# Nanobody design against organic hydroperoxide resistance protein

The target is organic hydroperoxide resistance protein: MTIDVVYTTQSTATGGGRDGHVRSDDGRIDLDTRPPKELGGSGEGTNPEQLFSAGYAGCFLSALRLVAGKAKVKLDDATDVTVQIGIGKDSSDGGFGLTATIVGYLPGLDQSVASDLVEAAHEVCPYSKATRGNIDVDVSVKV

The starting nanobody, numbered sequentially along its chain: DVQLVESGGGLVQPGGSLRLSCAASESISGIIFLAWYRQGPGEQRELVAVIVGPHVKIYADSVKGRFTISRDNAKNMVYLLMSNLRPEDTAVYYCNRDDKEPWGQGTQVTVSS

Computed backbone of the complex, before any changes:
């Protein structure tokens, strides 16, 4: 697979990483990082899992709208995508890894149509392509 | 632009089967959306089936369960296997990637006793 790059951006982390700061070059991301309370931190900042979930949700919804348009299916304005990211111990190598669950909310559609669209979105979404074959991504839909 | 050439149409009886072929002038392995459309006499062109990537297939209600879209990236081909054909399936069938110009000549399917 070869990518013809049309857009590049970057972000810089400083301090402790998970207890520090992250900033994109254009300043549109400019956030303190703090470990969540569940992992012994203050919880008064963002974390890498939140940032991954936000990017993935936005990317996935964009892919969903694209595939719906190609299939001539109109999506209700209330359509949304939720991406849940877990982090934990990987029993296969003793390190840490991620889990992902994606739920598409496609009100007003037949269940089978909505499911086909979400599967198609998962096929074309760049974040889904990046994770495929590496982590388990559980994808479901509600109408 | 990729040129798509349709073939495989013909005259069949109700209940019959046909396989339509769409030959691409360039590699289709990088094309995410490939679709079949049809246009009956005096009608507007309508979507029949779309294949998204290698696996996901979406069909118009009128053909679901009877038609199967597929792609063969190694041969640069898209197929439409039509089963249990009905007179209302009579149309010129077109292969396209984005529901936009250029369109091929299409291939005529006529279902008649």
């Amino acid at each position: 697979m070869t990518i013809d790059v049309v857009y590049t951006t970057q972000s810089t982390a400083t301090g402790g990483g998970r207890d520090g700061h992250v900033r994109s070059d254009d300043g549109r991301i400019d956030l303190d990082t703090r470990p969540p309370k569940e992992l012994g931190g203050s919880g008064e900042g963002t974390n890498p899992e939140q940032l991954f979930s936000a990017g993935y949700a936005g990317c996935f919804l964009s892919a969903l709208r694209l595939v719906a348009g190609k299939a001539k299916v109109k999506l209700d304005d209330a359509t949304d995508v939720t991406v849940q990211i877990g982090i934990g111990k990987d029993s296969s190598d003793g390190g840490f890894g991620l889990t992902a669950t994606i739920v598409g909310y496609l009100p007003g559609l037949d269940q089978s149509v909505a499911s086909d669209l979400v599967e198609a979105a998962h096929e074309v979404c760049p974040y889904s392509k990046a994770t495929r074959g590496n982590i388990d991504v559980d994808v479901s839909v509600k109408v | 632009d990729v040129q798509l050439v349709e073939s495989g149409g013909g005259l069949v009886q109700p209940g019959g089967s046909l396989r339509l072929s769409c030959a691409a002038s360039e590699s289709i392995s990088g094309i995410i959306f490939l679709a079949w459309y049809r246009q009956g006499p005096g009608e507007q062109r309508e979507l029949v089936a779309v294949i998204v990537g290698p696996h996901v297939k979406i069909y118009a209600d009128s053909v679901k369960g009877r038609f199967t879209i597929s792609r063969d990236n190694a041969k640069n081909m898209v197929y439409l296997l039509m089963s249990n054909l009905r007179p209302e399936d009579t149309a010129v069938y077109y292969c396209n990637r984005d529901d936009k110009e250029p369109w091929g000549q299409g291939t005529q399917v006529t279902v008649s006793s």

All structures and changes in binding described here are computed predictions, not measurements.

## Round 1: p.Ile32Thr and p.Asp98Thr

The nanobody's Ile32, in CDR1, rests against target Val124, while Asp98, in CDR3, forms a salt bridge with target Lys70. With threonine at both positions, the design is predicted to bind better and becomes the best design so far. Thr32 only grazes Val124, but Thr98 both hydrogen-bonds to Lys70 and packs against it. Threonine may suit lysine's combination of polar tip and hydrocarbon stem, though neither mutation is tested alone.

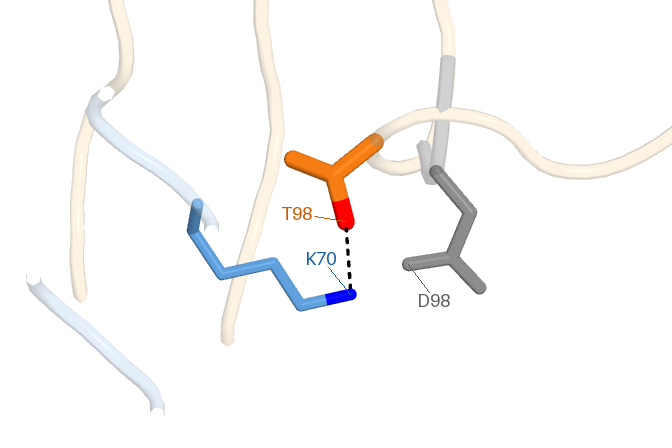
Close-up of p.Asp98Thr beside Lys70, with the old side chain gray, the new one orange and target residues blue. Here and below, any dashes link polar atoms that lie close in one sampled model; the text goes by what most predictions agree on, which may be fewer bonds.

## Round 2: p.Val52Ile and p.Lys57His

In CDR2, Val52 sits against target Ala120, and Lys57 brushes target Asp116. The variant ranks far worse and is dropped. No reliable binding arrangement emerges, so its contacts are unknown. Isoleucine's extra carbon may crowd the helix around Ala120, but His57 could also be responsible.

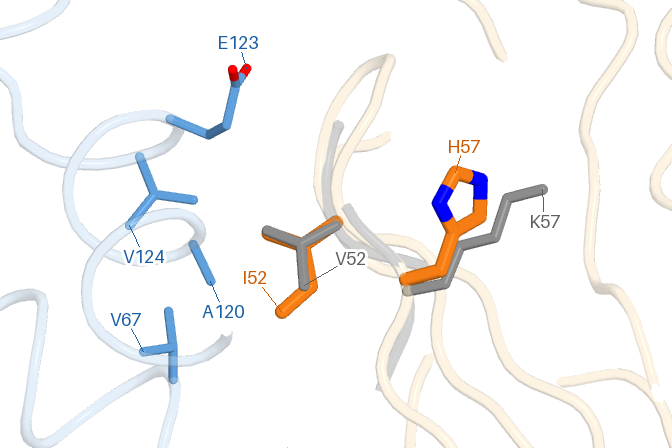
The p.Val52Ile and p.Lys57His mutations with target Val67, Ala120, Glu123 and Val124.

## Round 3: p.Thr32Glu, p.Val52Phe and p.Val56Leu

Thr32 lightly touches target Val124, Val52 meets Ala120, and CDR2's Val56 lies against Glu119 and Ala120. Predicted binding is far worse, and all three mutations are discarded. The model cannot place this variant with confidence. Larger side chains near Ala120, or a charge beside nonpolar Val124, are plausible causes.

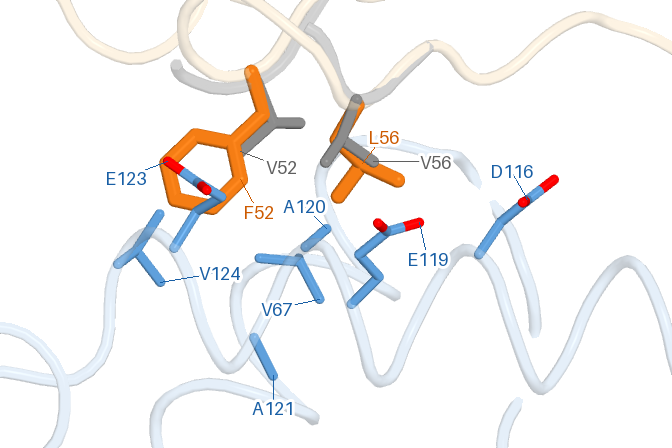
The p.Val52Phe and p.Val56Leu mutations laid onto the earlier design's pose, near target Val67, Glu119, Ala120 and Val124.

## Round 4: p.Gly53Lys, p.Ile58Met and p.Asp99Glu

In CDR2, Gly53 skims target Glu123 and Ile58 contacts Ala71; in CDR3, Asp99 pairs with target Lys72. The variant ranks about the same as the best design so far, which stays in place. Lys53 also only skims Glu123, Glu99 keeps the salt bridge, and Met58 extends from Ala71 to Asp116 and Leu117. Gains and losses may be cancelling.

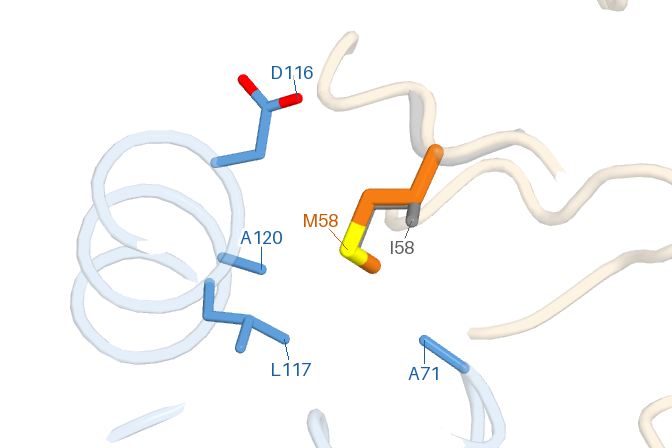
The p.Ile58Met mutation among target Ala71, Asp116, Leu117 and Ala120.

## Round 5: p.Val50Ile, p.His55Lys and p.Ile58Met

Within CDR2, Val50 and Ile58 both lean on target Ala71, while His55 has marginal contact with Glu119 and Glu123. This combination is predicted to bind better and is carried forward. Ile50 now meets Lys70, Lys55 has no lasting contact, and Met58 again spans Ala71, Asp116 and Leu117. Broader packing across the two helices is a likely reason, although the credit cannot be divided.

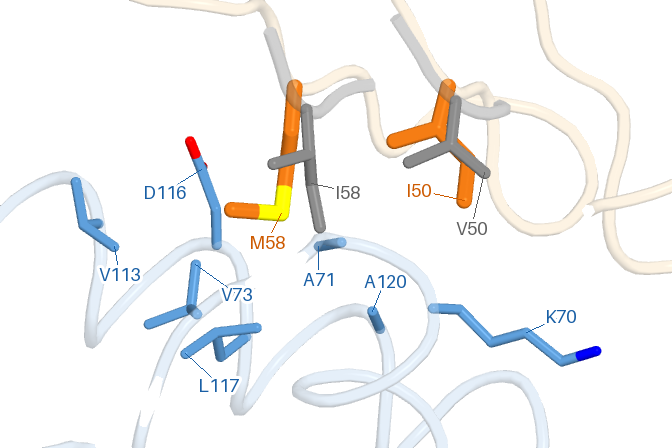
The p.Ile58Met and p.Val50Ile mutations with target Lys70, Ala71, Asp116 and Leu117.

## Round 6: p.Asp99Glu

Asp99 forms a salt bridge with Lys72, which lies in a target loop. Changed to glutamate, it yields a design that ranks better and becomes the best design so far. The salt bridge persists, so the contacts alone do not explain the gain. The extra methylene may let the charges meet more comfortably.

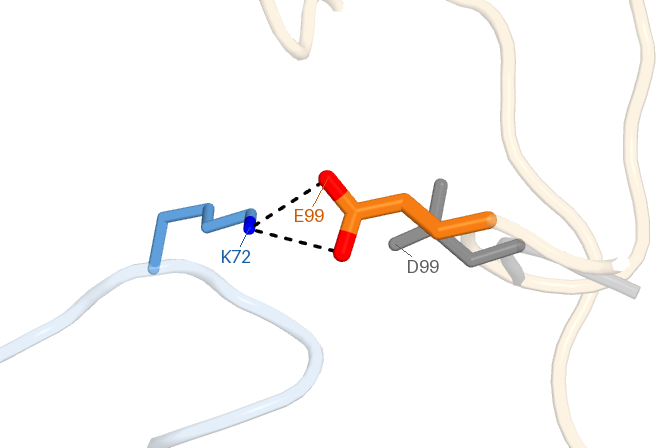
The p.Asp99Glu mutation beside target Lys72.

## Round 7: p.Thr98Ile

Thr98 hydrogen-bonds to target Lys70 and lies against it. With isoleucine here, the nanobody is predicted to bind far worse, so threonine stays. Ile98 still touches Lys70 but has no hydroxyl for the hydrogen bond. Elsewhere, framework Leu47 loses Lys72, Ile50 loses Lys70 and Met58 loses Ala71, while Val56 gains Glu123. The polar contact probably helps seat the whole nanobody.

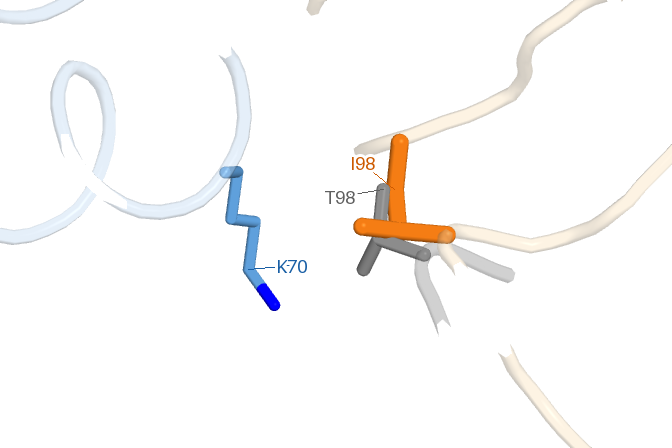
The p.Thr98Ile mutation beside target Lys70.

## Round 8: p.Gly53Lys

In the best design so far, Gly53 has no consistent contact with the target. The lysine variant ranks worse and is set aside. Lys53 makes only glancing contact with target Glu123, perhaps too little to repay the loss of glycine's backbone freedom.

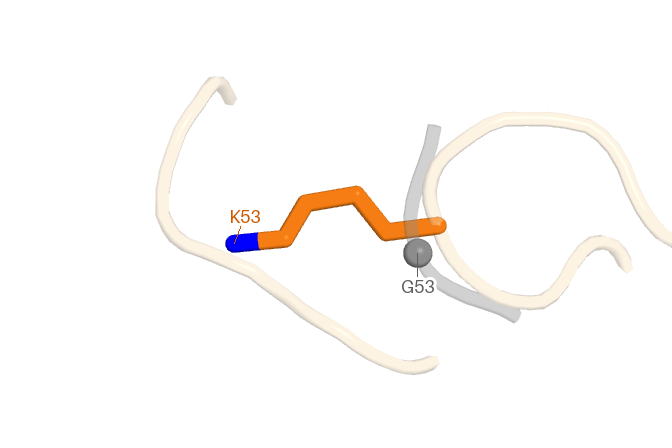
The p.Gly53Lys mutation, with no target residue close enough to be drawn.

## Round 9: p.Gly53Lys and p.Pro54Glu

Gly53 makes no regular contact, while its CDR2 neighbor Pro54 rests on target Glu123. Together the mutations are predicted to improve binding, and both are kept. Glu54 has no stable target contact, but Lys53 now lies against Glu123 and hydrogen-bonds to its backbone. Lys55 also gains packing and a salt bridge with Glu123.

Since p.Gly53Lys alone ranks worse on the same background, replacing Pro54 makes the difference here. Removing proline's rigid ring probably lets the loop bring both lysines to the target.

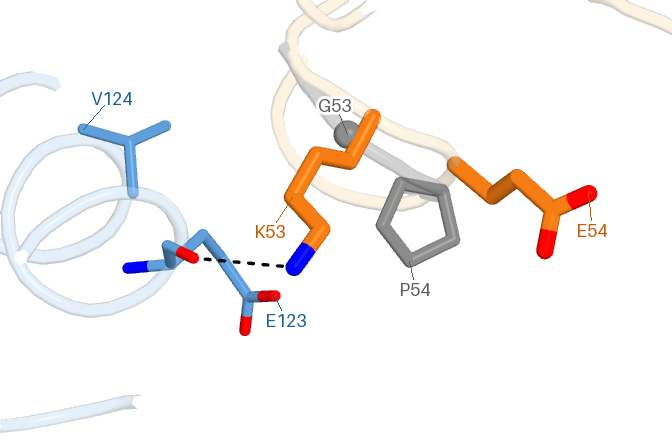
The p.Gly53Lys and p.Pro54Glu mutations near target Glu123 and Val124.

## Round 10: p.Lys55His and p.Glu99Asp

Lys55 packs and forms a salt bridge with target Glu123, and Glu99 pairs with Lys72. Restoring the starting residues ranks worse, so neither reversal is kept. His55, shorter and mostly uncharged, scarcely reaches Glu123, while Asp99 retains its salt bridge. Both may contribute, since round 6 already favors glutamate at 99.

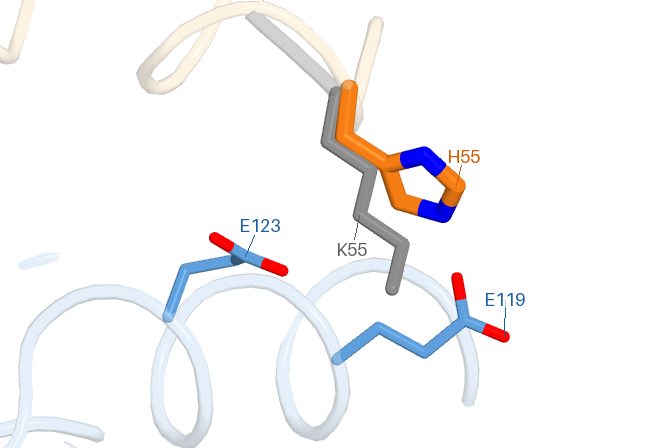
The p.Lys55His mutation near target Glu119 and Glu123.

## Round 11: p.Met58Ile and p.Thr98Asp

Met58 covers target Ala71, Asp116 and Leu117, and Thr98 holds Lys70 through a hydrogen bond and packing. The variant is predicted to bind worse and is dropped. Ile58 keeps Ala71 and Asp116 but misses Leu117, while Asp98 trades threonine's contacts for a salt bridge. Lost packing at either position could account for the decline.

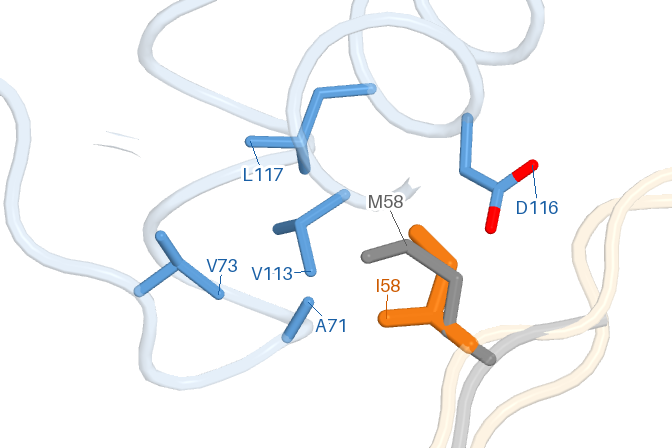
The p.Met58Ile mutation among target Ala71, Asp116 and Leu117.

## Round 12: p.Glu54Pro and p.Thr98Asp

Glu54 has no persistent target contact, whereas Thr98 is hydrogen-bonded to and packed against Lys70. This pair ranks far worse, leaving the best design so far unchanged. Pro54 regains Glu123 and Asp98 forms its salt bridge with Lys70, but Lys55 loses both its packing and its salt bridge with Glu123. That fits the idea that proline restrains the loop, though Asp98 may add to the loss.

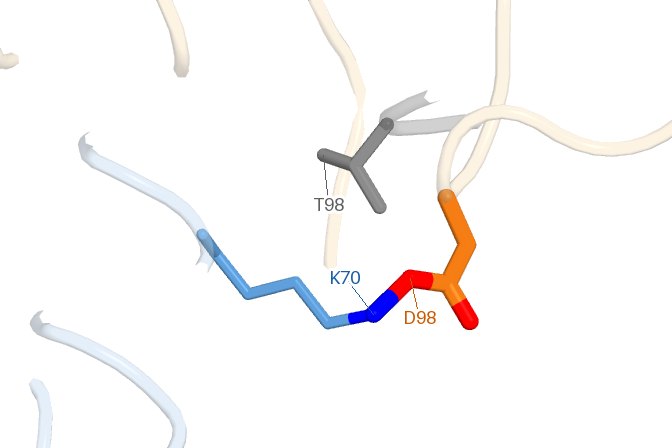
The p.Thr98Asp mutation beside target Lys70.

## Round 13: p.Thr32His and p.Ile50Leu

By now Thr32 sits against target Val124, and Ile50 contacts Lys70 and Ala71. Predicted binding is about the same, and the mutations are not adopted. His32 and Leu50 keep the same partners, and Lys53 gains a salt bridge with Glu123 without evident benefit. Both positions seem to tolerate some change in shape.

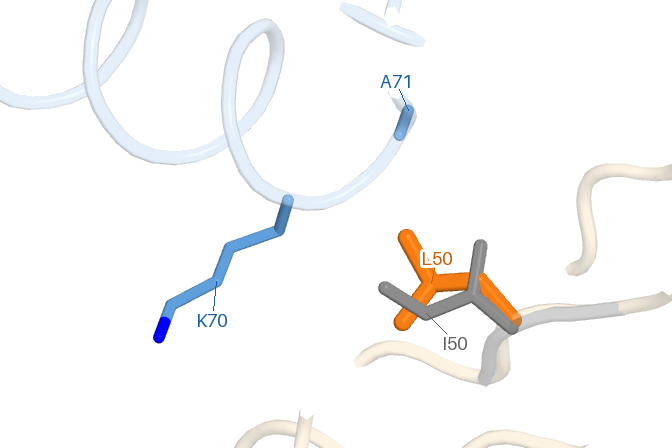
The p.Ile50Leu mutation beside target Lys70 and Ala71.

## Round 14: p.Phe33Ser and p.Met58Leu

CDR1's Phe33 lies across target Leu66, Val67 and Lys70, while Met58 reaches Ala71, Asp116 and Leu117. The design ranks far worse and is discarded. Its placement is too uncertain to read contacts from. Serine probably leaves a hydrophobic patch uncovered, and branched leucine may fit less well than methionine.

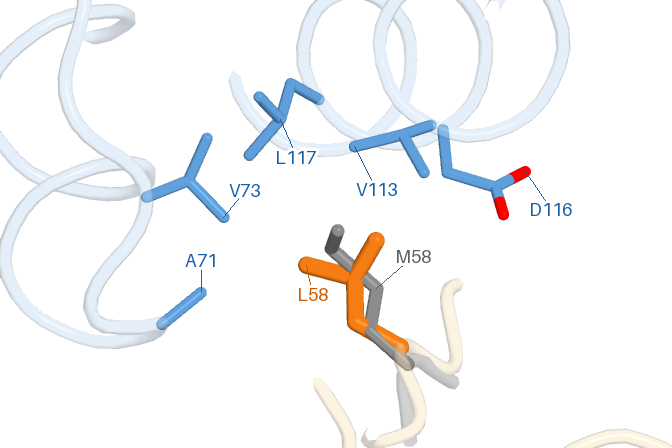
The p.Met58Leu mutation among target Ala71, Asp116 and Leu117.

## Round 15: p.Val52Trp and p.Thr98Tyr

Val52 meets target Ala120, and Thr98 packs and hydrogen-bonds with Lys70. With aromatics at both positions, the nanobody is predicted to bind far worse, and neither is retained. No dependable complex is predicted. Either ring may be too bulky for a site that suits a small side chain.

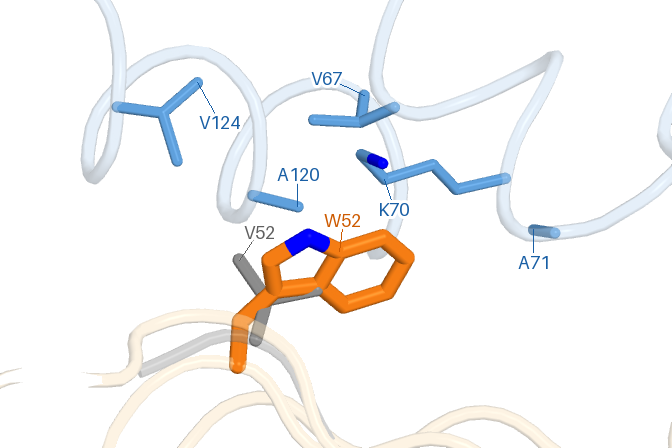
The p.Val52Trp mutation with target Val67, Lys70, Ala71, Ala120 and Val124.

## Round 16: p.Val56His

Val56 nestles against target Asp116, Glu119 and Ala120. Histidine ranks far worse, so valine stays. His56 hydrogen-bonds to the Glu119 backbone and touches Glu119, Ala120 and Glu123, but no longer Asp116. Meanwhile Val52 loses Ala120 and Lys55 loses its packing against Glu123. The larger ring seems to win a hydrogen bond by displacing its neighbors.

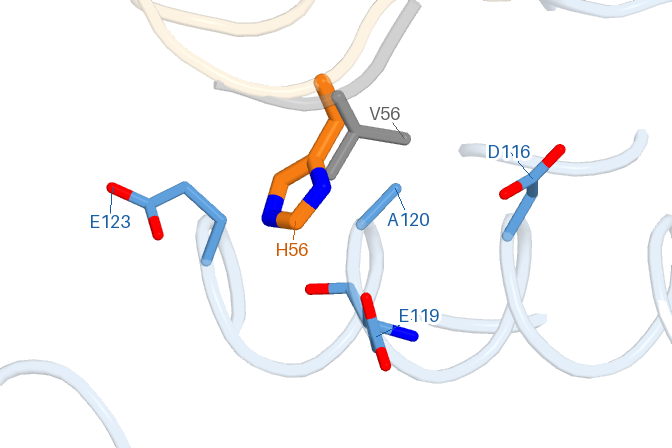
The p.Val56His mutation with target Asp116, Glu119, Ala120 and Glu123.

## Round 17: p.Lys53Arg and p.Met58Glu

Lys53 lies against target Glu123 and hydrogen-bonds to its backbone; Met58 contacts Ala71, Asp116 and Leu117. Predicted binding is far worse, and both mutations are dropped. The model finds no trustworthy arrangement. Glu58 would bring a negative charge to a largely nonpolar spot beside Asp116, a likely penalty, though arginine's effect cannot be separated out.

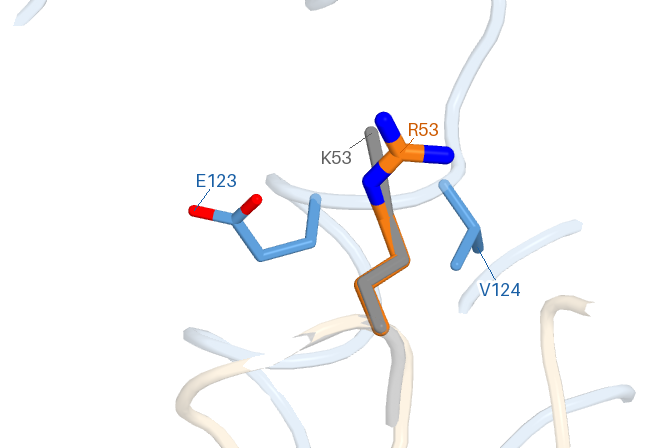
The p.Lys53Arg mutation laid onto the earlier design's pose, near target Glu123 and Val124.

## Round 18: p.Ile50Arg and p.Val52Phe

Ile50 rests against target Lys70 and Ala71, and Val52 against Ala120. The variant ranks far worse and is not kept. Its position on the target is unresolved. Arginine would put positive charge near Lys70, and phenylalanine may crowd Ala120.

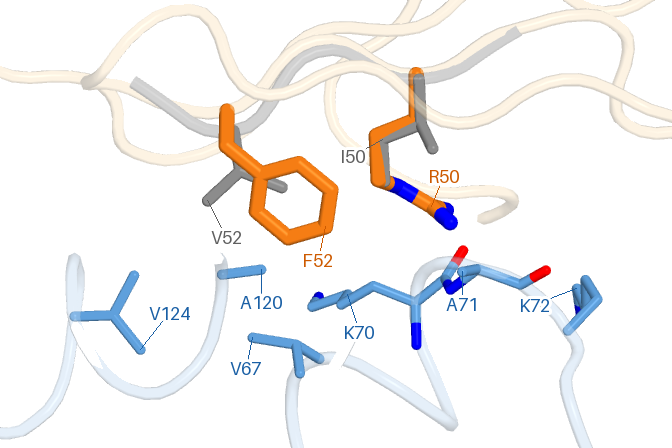
The p.Ile50Arg and p.Val52Phe mutations laid onto the earlier design's pose, near target Val67, Lys70, Ala71 and Ala120.

## The best design

The design from round 9 is the best overall: DVQLVESGGGLVQPGGSLRLSCAASESISGITFLAWYRQGPGEQRELVAIIVKEKVKMYADSVKGRFTISRDNAKNMVYLLMSNLRPEDTAVYYCNRTEKEPWGQGTQVTVSS

It carries p.Ile32Thr, p.Val50Ile, p.Gly53Lys, p.Pro54Glu, p.His55Lys, p.Ile58Met, p.Asp98Thr and p.Asp99Glu. It ranks far better than the start, and its interface is predicted with confidence.

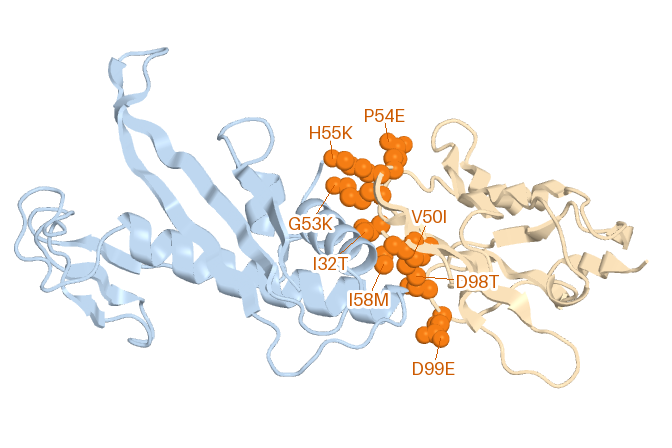
The whole final complex, with the target pale blue, the nanobody pale orange and side chains that differ from the start as orange spheres.

## What this target wants from a binder

The predictions favor close nonpolar packing across two target helices. The nanobody's Phe33 covers Leu66, Val67 and Lys70, while Leu47 meets Ala71 and Lys72. A medium aliphatic residue at 50 fits Lys70 and Ala71, and a long, flexible methionine at 58 reaches from Ala71 to Asp116 and Leu117. Compact valines at 52 and 56 suit Ala120. Position 32, beside Val124, appears more forgiving.

For the target's charged residues, the predictions favor a small hydrogen-bonding threonine at 98 for Lys70, glutamate over aspartate at 99 for Lys72, and lysines at 53 and 55 for Glu123. Those lysines engage well only once Pro54 is replaced, with glutamate the only replacement tried.

The predictions disfavor isoleucine at 98, histidine at 56, and Lys53 beside Pro54. Larger residues at 52, serine at 33, and charges at 50 or 58 also look worth avoiding, though each appears only alongside other mutations. A new hydrogen bond or salt bridge is not expected to help if it costs the surrounding packing.